Side-chain replacements in a minibinder for an RlpA-like barrel protein

A tryptophan stands out at this site, on a loop that continues through serine, cysteine, proline and isoleucine, with beta strands nearby. The target is the RlpA-like protein double-psi beta-barrel domain-containing protein of Botryobasidium botryosum FD-172 SS1, and the binder is a helical miniprotein of 85 residues. All structures and outcomes here are computed predictions, and none has been measured.

Target sequence: MFKNTLALVTLSTLAGLGASQIVGDITLYQLTYPESIHCGWSCPISGEWASVPQEIFDSYGCGVLVRLTYETAPFPTTVAPICDICTTCTDAEWEAPPVVFGELQHGTAPSLAVEYDI

Starting binder: LFIQVFVATVLRMLKEAKSSKEEALIIDVYSAFMDYAKENGKIPTLEDLGFESEELRETFTEIMAQTAIDMAEYMLKEYGIDLNQ

The predicted pose of the binder on its target:
């Protein structure tokens, strides 16, 4: 049995070389008034936080700071903690309260193309 | 209320950070808070956090005080308290 393990490893090592190793493209939707927040006491009452899909939440958990960048020039960015789970989202859909949405875009768009960086 | 003001202060300072070094210092304060709370089961004071420099502590304290004022003003408007001016 011939098995060249070197060929299997090369792609994964490239993914690990960037300064910011965890990056993804999402659609960000605006949520309004949640009755409760999964992470509770550490979450800003202003709503400056993110609601993420279950898989993302399982990977990182409460209070992890994420950088969100609107993928339209001039590429506004903001930082927010993970605070809630969006059970209705697909893996590429996040939600955030109006304050986060407004920091990235001042228009009336129903959703934003956003890059996250952890 | 202190937790809310603290987190808001961290986020405000991160928005104003001019370099990745400044971001790292602010994130270190946030991480120290979270680690202290996790290890001790209680909320640290600013004195418990051990800032890297007096300049950082002074800046953080000043912004935190302004953030507390801003949040108090918001709460007054929300409850409809008459300030009569």
């Amino acid at each position: 049995m011939f098995k060249n393990t070197l060929a299997l490893v090369t792609l994964s090592t490239l993914a690990g070389l960037g300064a910011s190793q965890i990056v993804g493209d999402i659609t960000l939707y605006q949520l309004t008034y949640p009755e409760s927040i999964h992470c509770g006491w550490s979450c800003p009452i202003s709503g400056e936080w993110a609601s993420v899909p279950q898989e993302i939440f399982d990977s990182y958990g409460c209070g992890v700071l994420v950088r969100l960048t609107y993928e339209t020039a001039p590429f506004p960015t903001t930082v927010a903690p993970i605070c809630d789970i969006c059970t209705t989202c697909t893996d590429a859909e996040w939600e955030a309260p109006p304050v986060v949405f407004g920091e990235l875009q001042h228009g009336t768009a129903p959703s934003l193309a956003v890059e996250y960086d952890i | 209320l202190f937790i809310q003001v603290f987190v808001a202060t961290v986020l405000r300072m991160l928005k104003e950070a001019k370099s990745s070094k400044e971001e790292a210092l602010i994130i270190d304060v946030y991480s120290a808070f979270m680690d202290y709370a996790k290890e001790n089961g209680k909320i640290p004071t600013l004195e418990d956090l051990g800032f890297e420099s007096e300049e950082l502590r002074e800046t953080f304290t000043e912004i935190m005080a302004q953030t507390a004022i801003d949040m108090a003003e918001y709460m007054l408007k929300e409850y409809g308290i008459d300030l009569n001016q």

Each candidate makes replacements in the parent sequence, meaning the best binder so far.

The first candidate is Y30H, in helix 2, where tyrosine hydrogen-bonds to the backbone of target G63 and rests against G63 and L65. Predicted affinity is about the same, and the parent sequence stays. Histidine keeps the hydrogen bond and the L65 contact, although the binder shifts and its M71 leaves target I45. A smaller polar ring can apparently do similar work.

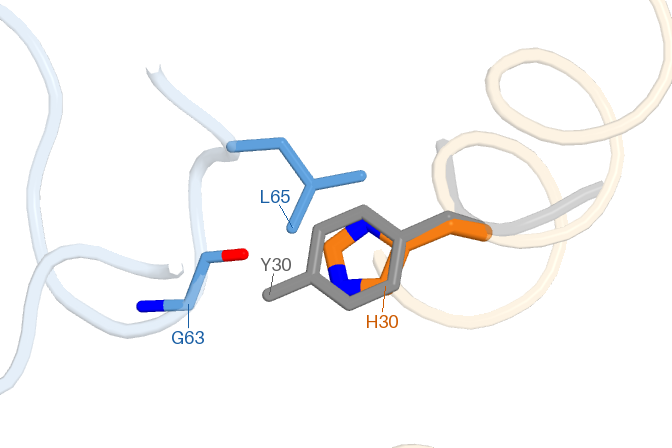
Y30H beside target G63 and L65, with the old binder laid onto the new pose, the old side chain gray, the new one orange and target residues blue. These views use one predicted model apiece and draw its polar contacts as dashes; the text goes by what most predictions agree on, which may be fewer bonds.

I27Y changes a helix 2 residue that has no lasting contact with the target. Predicted affinity is lower, so isoleucine stays. The candidate cannot be placed reliably on the target, leaving no contacts to explain the result.

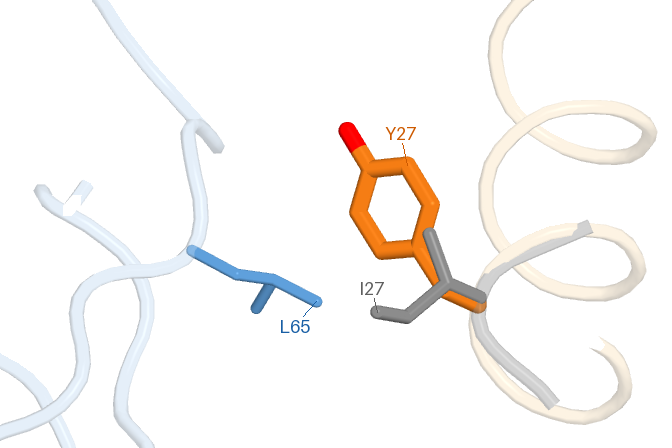
I27Y near target L65, with the candidate laid onto the parent's pose.

K15I replaces a helix 1 lysine that forms salt bridges with target E48 and E103. This candidate has lower predicted affinity and is set aside. Its pose is uncertain, but isoleucine cannot pair with carboxylates, and leaving this acidic patch without a positive partner is a likely cost.

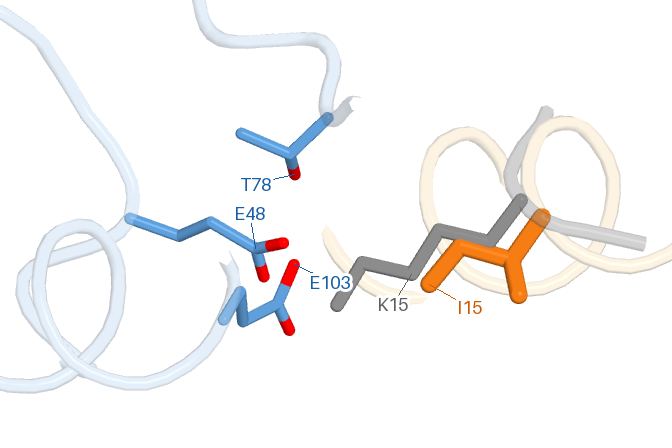
K15I near target E48, T78 and E103, with the candidate laid onto the parent's pose.

A8D changes a helix 1 alanine with no consistent target contact. Predicted affinity is much higher, and this becomes the parent sequence. Aspartate fits against target P44, I45 and S46, hydrogen-bonding to the backbone of I45 and S46 and to the S46 side chain. Binder Q4, L11 and M34 gain contacts along the same loop, while M71 loses its own. The carboxylate probably anchors the helix by accepting hydrogen bonds that alanine cannot.

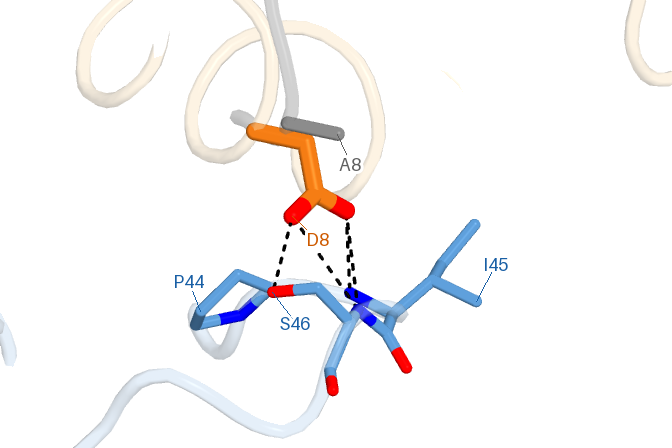
A8D with target P44, I45 and S46.

D8Y/L11R/Y74T replaces that aspartate, a helix 1 leucine lying against target P44, E48, V79 and P81, and a helix 3 tyrosine touching target I45. The result is much lower predicted affinity, and none is kept. No dependable pose emerges. Losing the carboxylate and putting a charge on a mostly nonpolar patch are both plausible causes, but their effects cannot be separated.

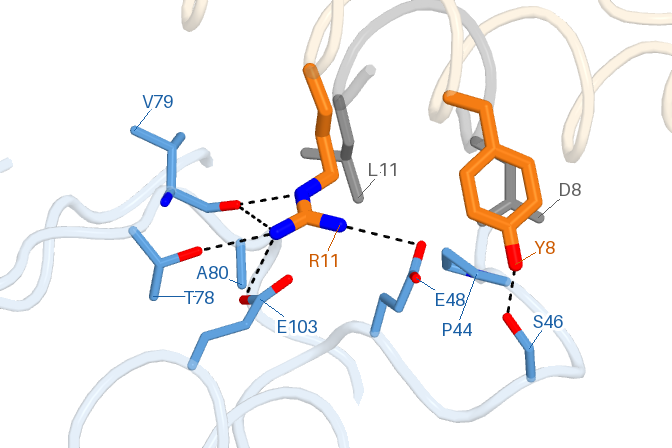
L11R and D8Y with target P44, S46, E48, T78, V79, A80 and E103.

T61E alters a helix 3 threonine that does not engage the target. Predicted affinity hardly moves, and the parent sequence is retained. Glutamate finds no partner either, which probably explains the indifference.

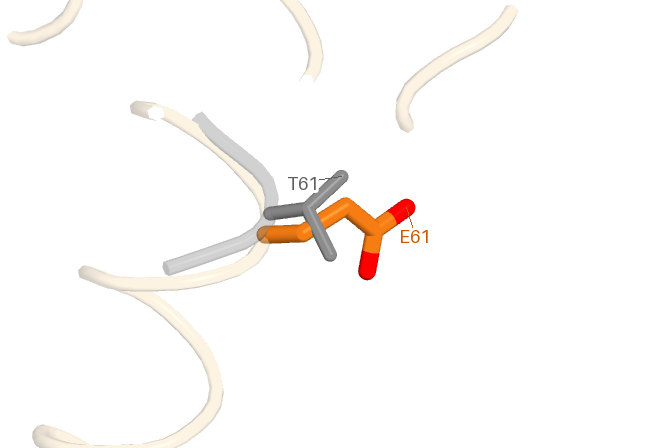
T61E, with no target residue near enough to draw.

L1Q changes the binder's first residue, a loop leucine that only grazes target I45. Predicted affinity is higher, and Q1 is carried forward. Glutamine brushes I45 just as lightly, so the contacts do not account for the gain.

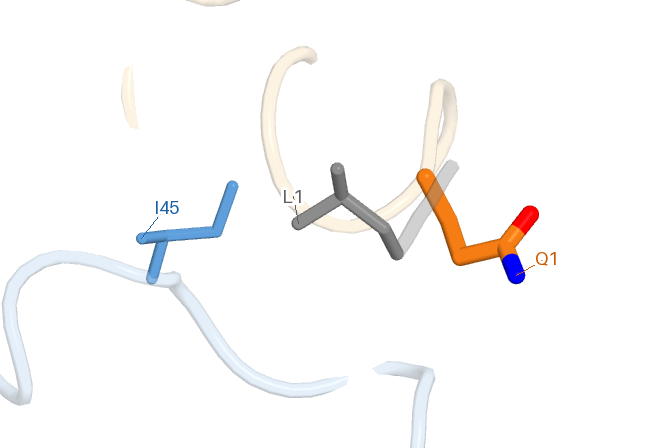
L1Q beside target I45.

V5L/Y30F/Y74V involves all three helices. Binder V5 grazes target I45, Y30 hydrogen-bonds to target G63, and Y74 leans on I45. With lower predicted affinity, the candidate is dropped. L5 now meets I45 and V74 does not, while F30 keeps only target L65. Binder D8 also presses on I45 and lies near the like charge of target E48. The missing tyrosine hydroxyl is a reasonable suspect, though it is not tested alone.

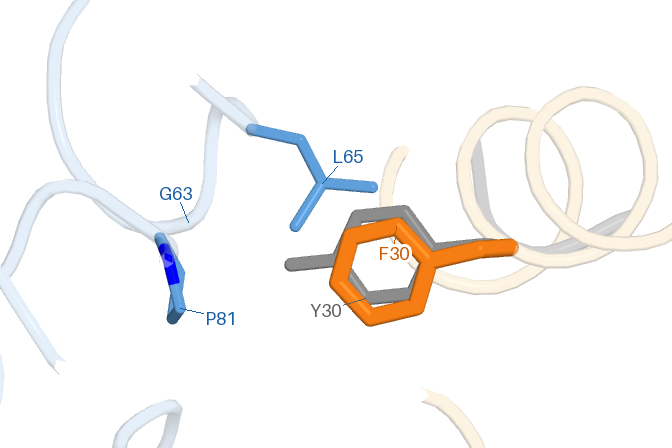
Y30F with target G63, L65 and P81.

Q4I replaces a helix 1 glutamine that hydrogen-bonds to the backbone of target C43 and touches C43 and I45. Predicted affinity comes out lower, so glutamine remains. Isoleucine contacts target W41, P44 and I45, but binder D8 loses its packing against target S46, and binder L11 leaves target E48. The branched side chain may disturb how the helix sits on the loop.

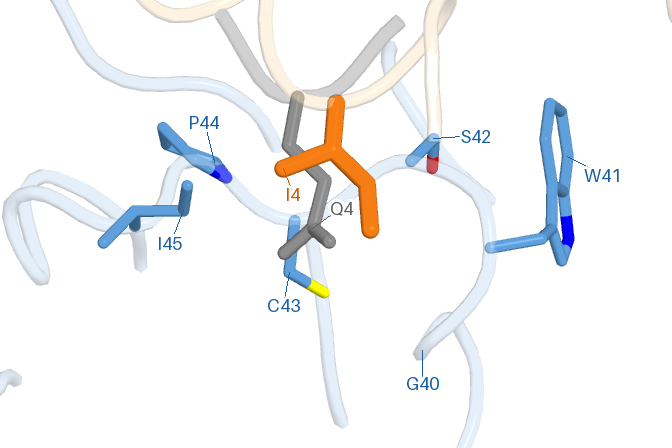
Q4I along target G40, W41, S42, C43, P44 and I45.

D8N/L14K/I27V changes the loop-bound aspartate and two residues at the margin: L14 in helix 1 skims target L65 and V79, and I27 skims L65. Predicted affinity is much lower, and the parent sequence stands. N8 keeps the hydrogen bond to the target S46 side chain but loses those to the backbone. K14 rests on V79, V27 still skims L65, and binder E23 loses its salt bridge to target R67. A neutral amide is probably a poor substitute for the carboxylate, although the other replacements may contribute.

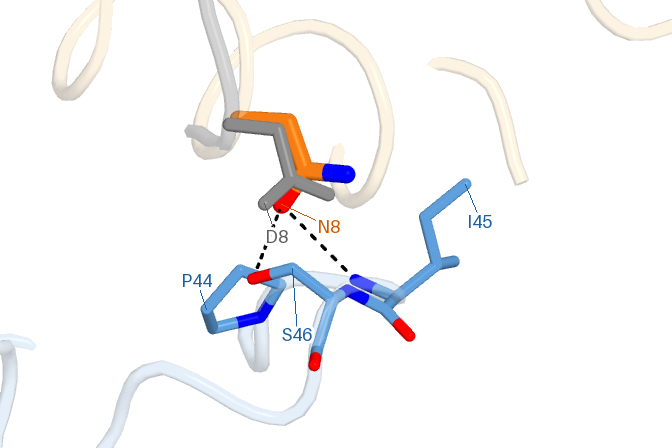
D8N with target P44, I45 and S46.

L14G removes the side chain that lightly touches target L65 and V79. There is little change in predicted affinity, and leucine stays. Glycine makes no lasting contact, while binder I27 settles against L65. Position 14 seems to contribute little, or I27 may compensate.

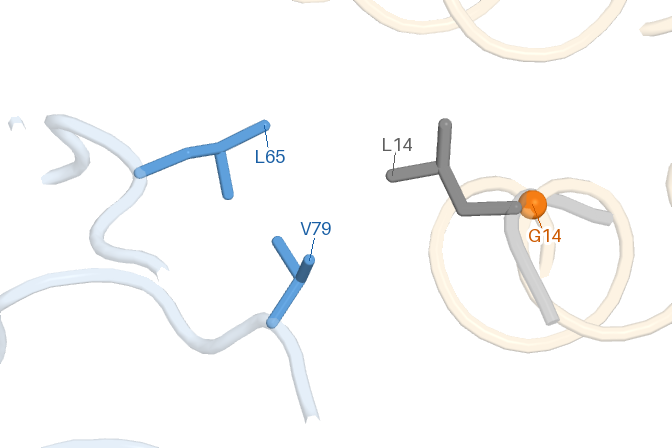
L14G near target L65 and V79.

E23Q neutralizes the helix 2 glutamate paired with target R67. Predicted affinity is essentially unchanged, and the replacement is not adopted. The salt bridge disappears with nothing in its place, suggesting that it adds little, as is common for ion pairs exposed to water.

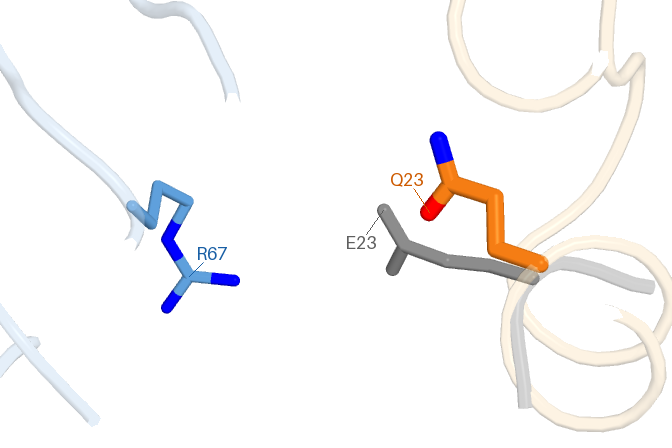
E23Q beside target R67.

Y30L replaces the tyrosine that lies against target G63 and L65 and bonds to the G63 backbone. This gives much lower predicted affinity, so tyrosine is retained. Leucine touches only L65 and the binder shifts, gaining a backbone hydrogen bond between its Q4 and target I45 and losing the salt bridge to target R67. Set beside histidine, this suggests that the position needs a ring able to donate a hydrogen bond.

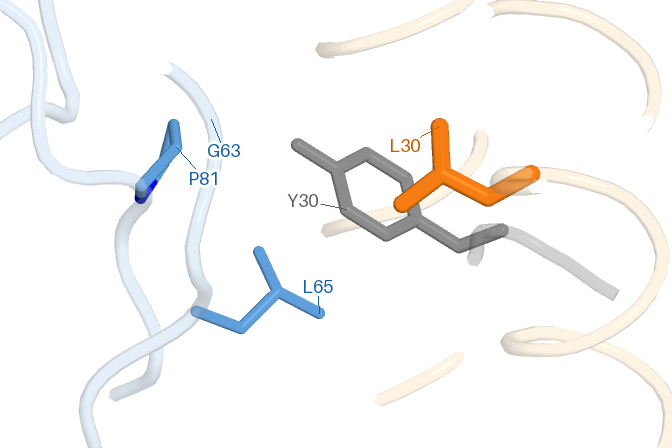
Y30L with target G63, L65 and P81.

Q1N/V7A/Y30W changes the same tyrosine, the terminal glutamine grazing target I45, and a helix 1 valine resting on target P44. Predicted affinity is much lower, and all three are discarded. W30 keeps the tyrosine's contacts, including the hydrogen bond, and adds target P81. A7 still touches P44, and N1 brushes target W41. These contacts offer no clear explanation, though tryptophan may be too bulky or alanine too small.

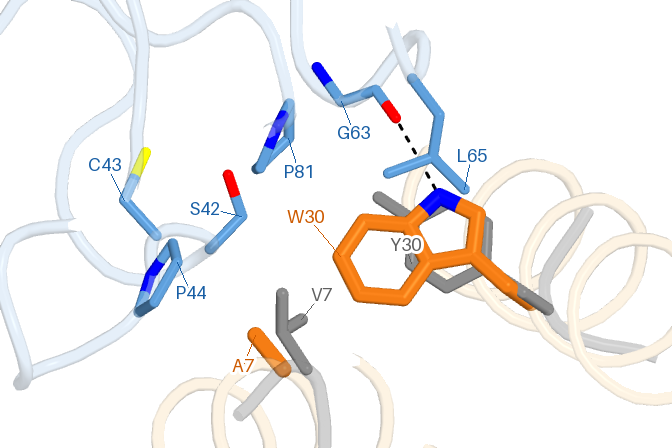
Y30W and V7A with target S42, C43, P44, G63, L65 and P81.

D8V changes only the aspartate that hydrogen-bonds to target I45 and S46. The candidate has much lower predicted affinity and is not kept. Valine touches just target P44. Binder Q4 and M71 gain contacts on the loop, while Q4 loses packing on target C43 and L11 leaves target V79. Since both alanine and valine fall far short of aspartate, its advantage most likely comes from hydrogen bonding.

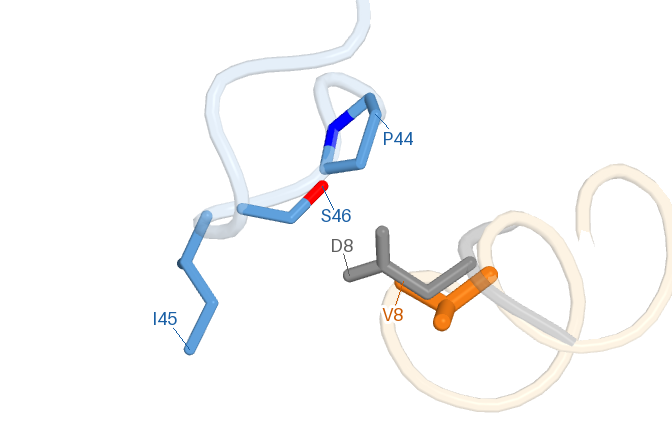
D8V with target P44, I45 and S46.

I3V/Q4P/A37K alters the start of helix 1, where I3 lies against target W41 and Q4 bonds to target C43, along with a helix 2 alanine that has no regular contact. Predicted affinity is higher, and all three enter the parent sequence. V3 keeps W41, P4 rests on target I45 without the C43 hydrogen bond, and K37 just reaches W41. That bond is evidently dispensable here. Proline often suits the first turn of a helix, but no single replacement can be credited.

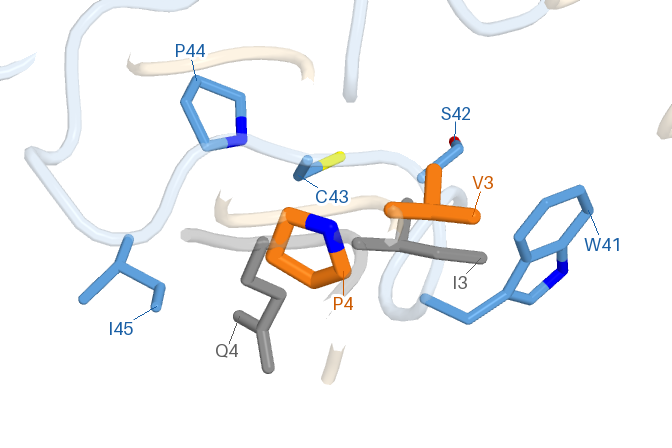
Q4P and I3V along target W41, S42, C43, P44 and I45.

M34Y replaces a helix 2 methionine in faint contact with target S42. Predicted affinity is lower, and methionine stays. Tyrosine lies against target S42, C62 and G63 and hydrogen-bonds to the backbone of the latter two. The added contacts do not explain the loss, and they show that a busier interface need not be a better one.

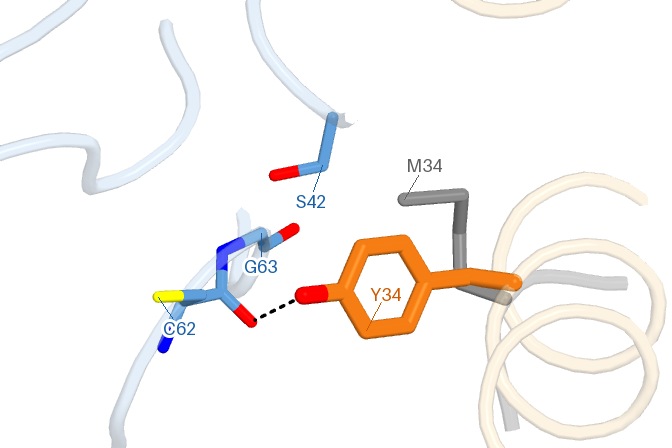
M34Y with target S42, C62 and G63.

The best design carries L1Q/I3V/Q4P/A8D/A37K. Its predicted affinity is much higher than that of the starting binder, and its interface is modelled with confidence.

Final binder: QFVPVFVDTVLRMLKEAKSSKEEALIIDVYSAFMDYKKENGKIPTLEDLGFESEELRETFTEIMAQTAIDMAEYMLKEYGIDLNQ

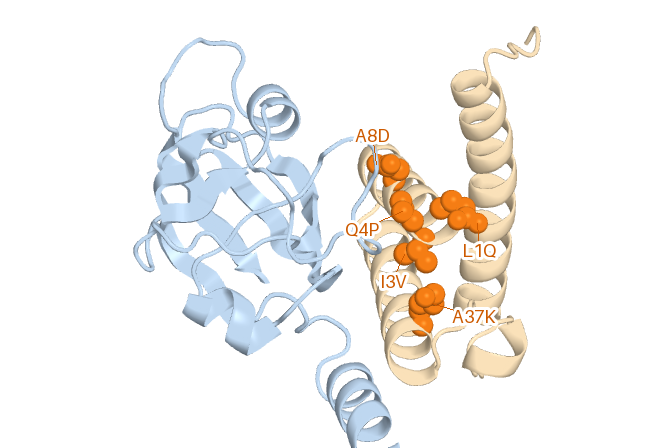
The final complex, with the target pale blue, the binder pale orange and side chains that differ from the start as orange spheres.

Above all, the predictions favor aspartate at binder position 8, hydrogen-bonded to target I45 and S46 despite the nearby charge of E48. They also favor lysine at 15, between target E48 and E103, and a hydrogen-bonding ring at 30, tyrosine or histidine, facing the target G63 backbone. Around these, the best design keeps nonpolar contacts whose separate value is less certain: V3 on target W41, P4 and Y74 on target I45, V7 on target P44, and L11 across target P44, V79 and P81. Binder positions 14, 23 and 61 each tolerate the single replacement tried, and glutamine is preferred to leucine at 1. The predictions argue against aliphatic side chains at 8, 15 or 30, isoleucine at 4, and tyrosine at 27 or 34.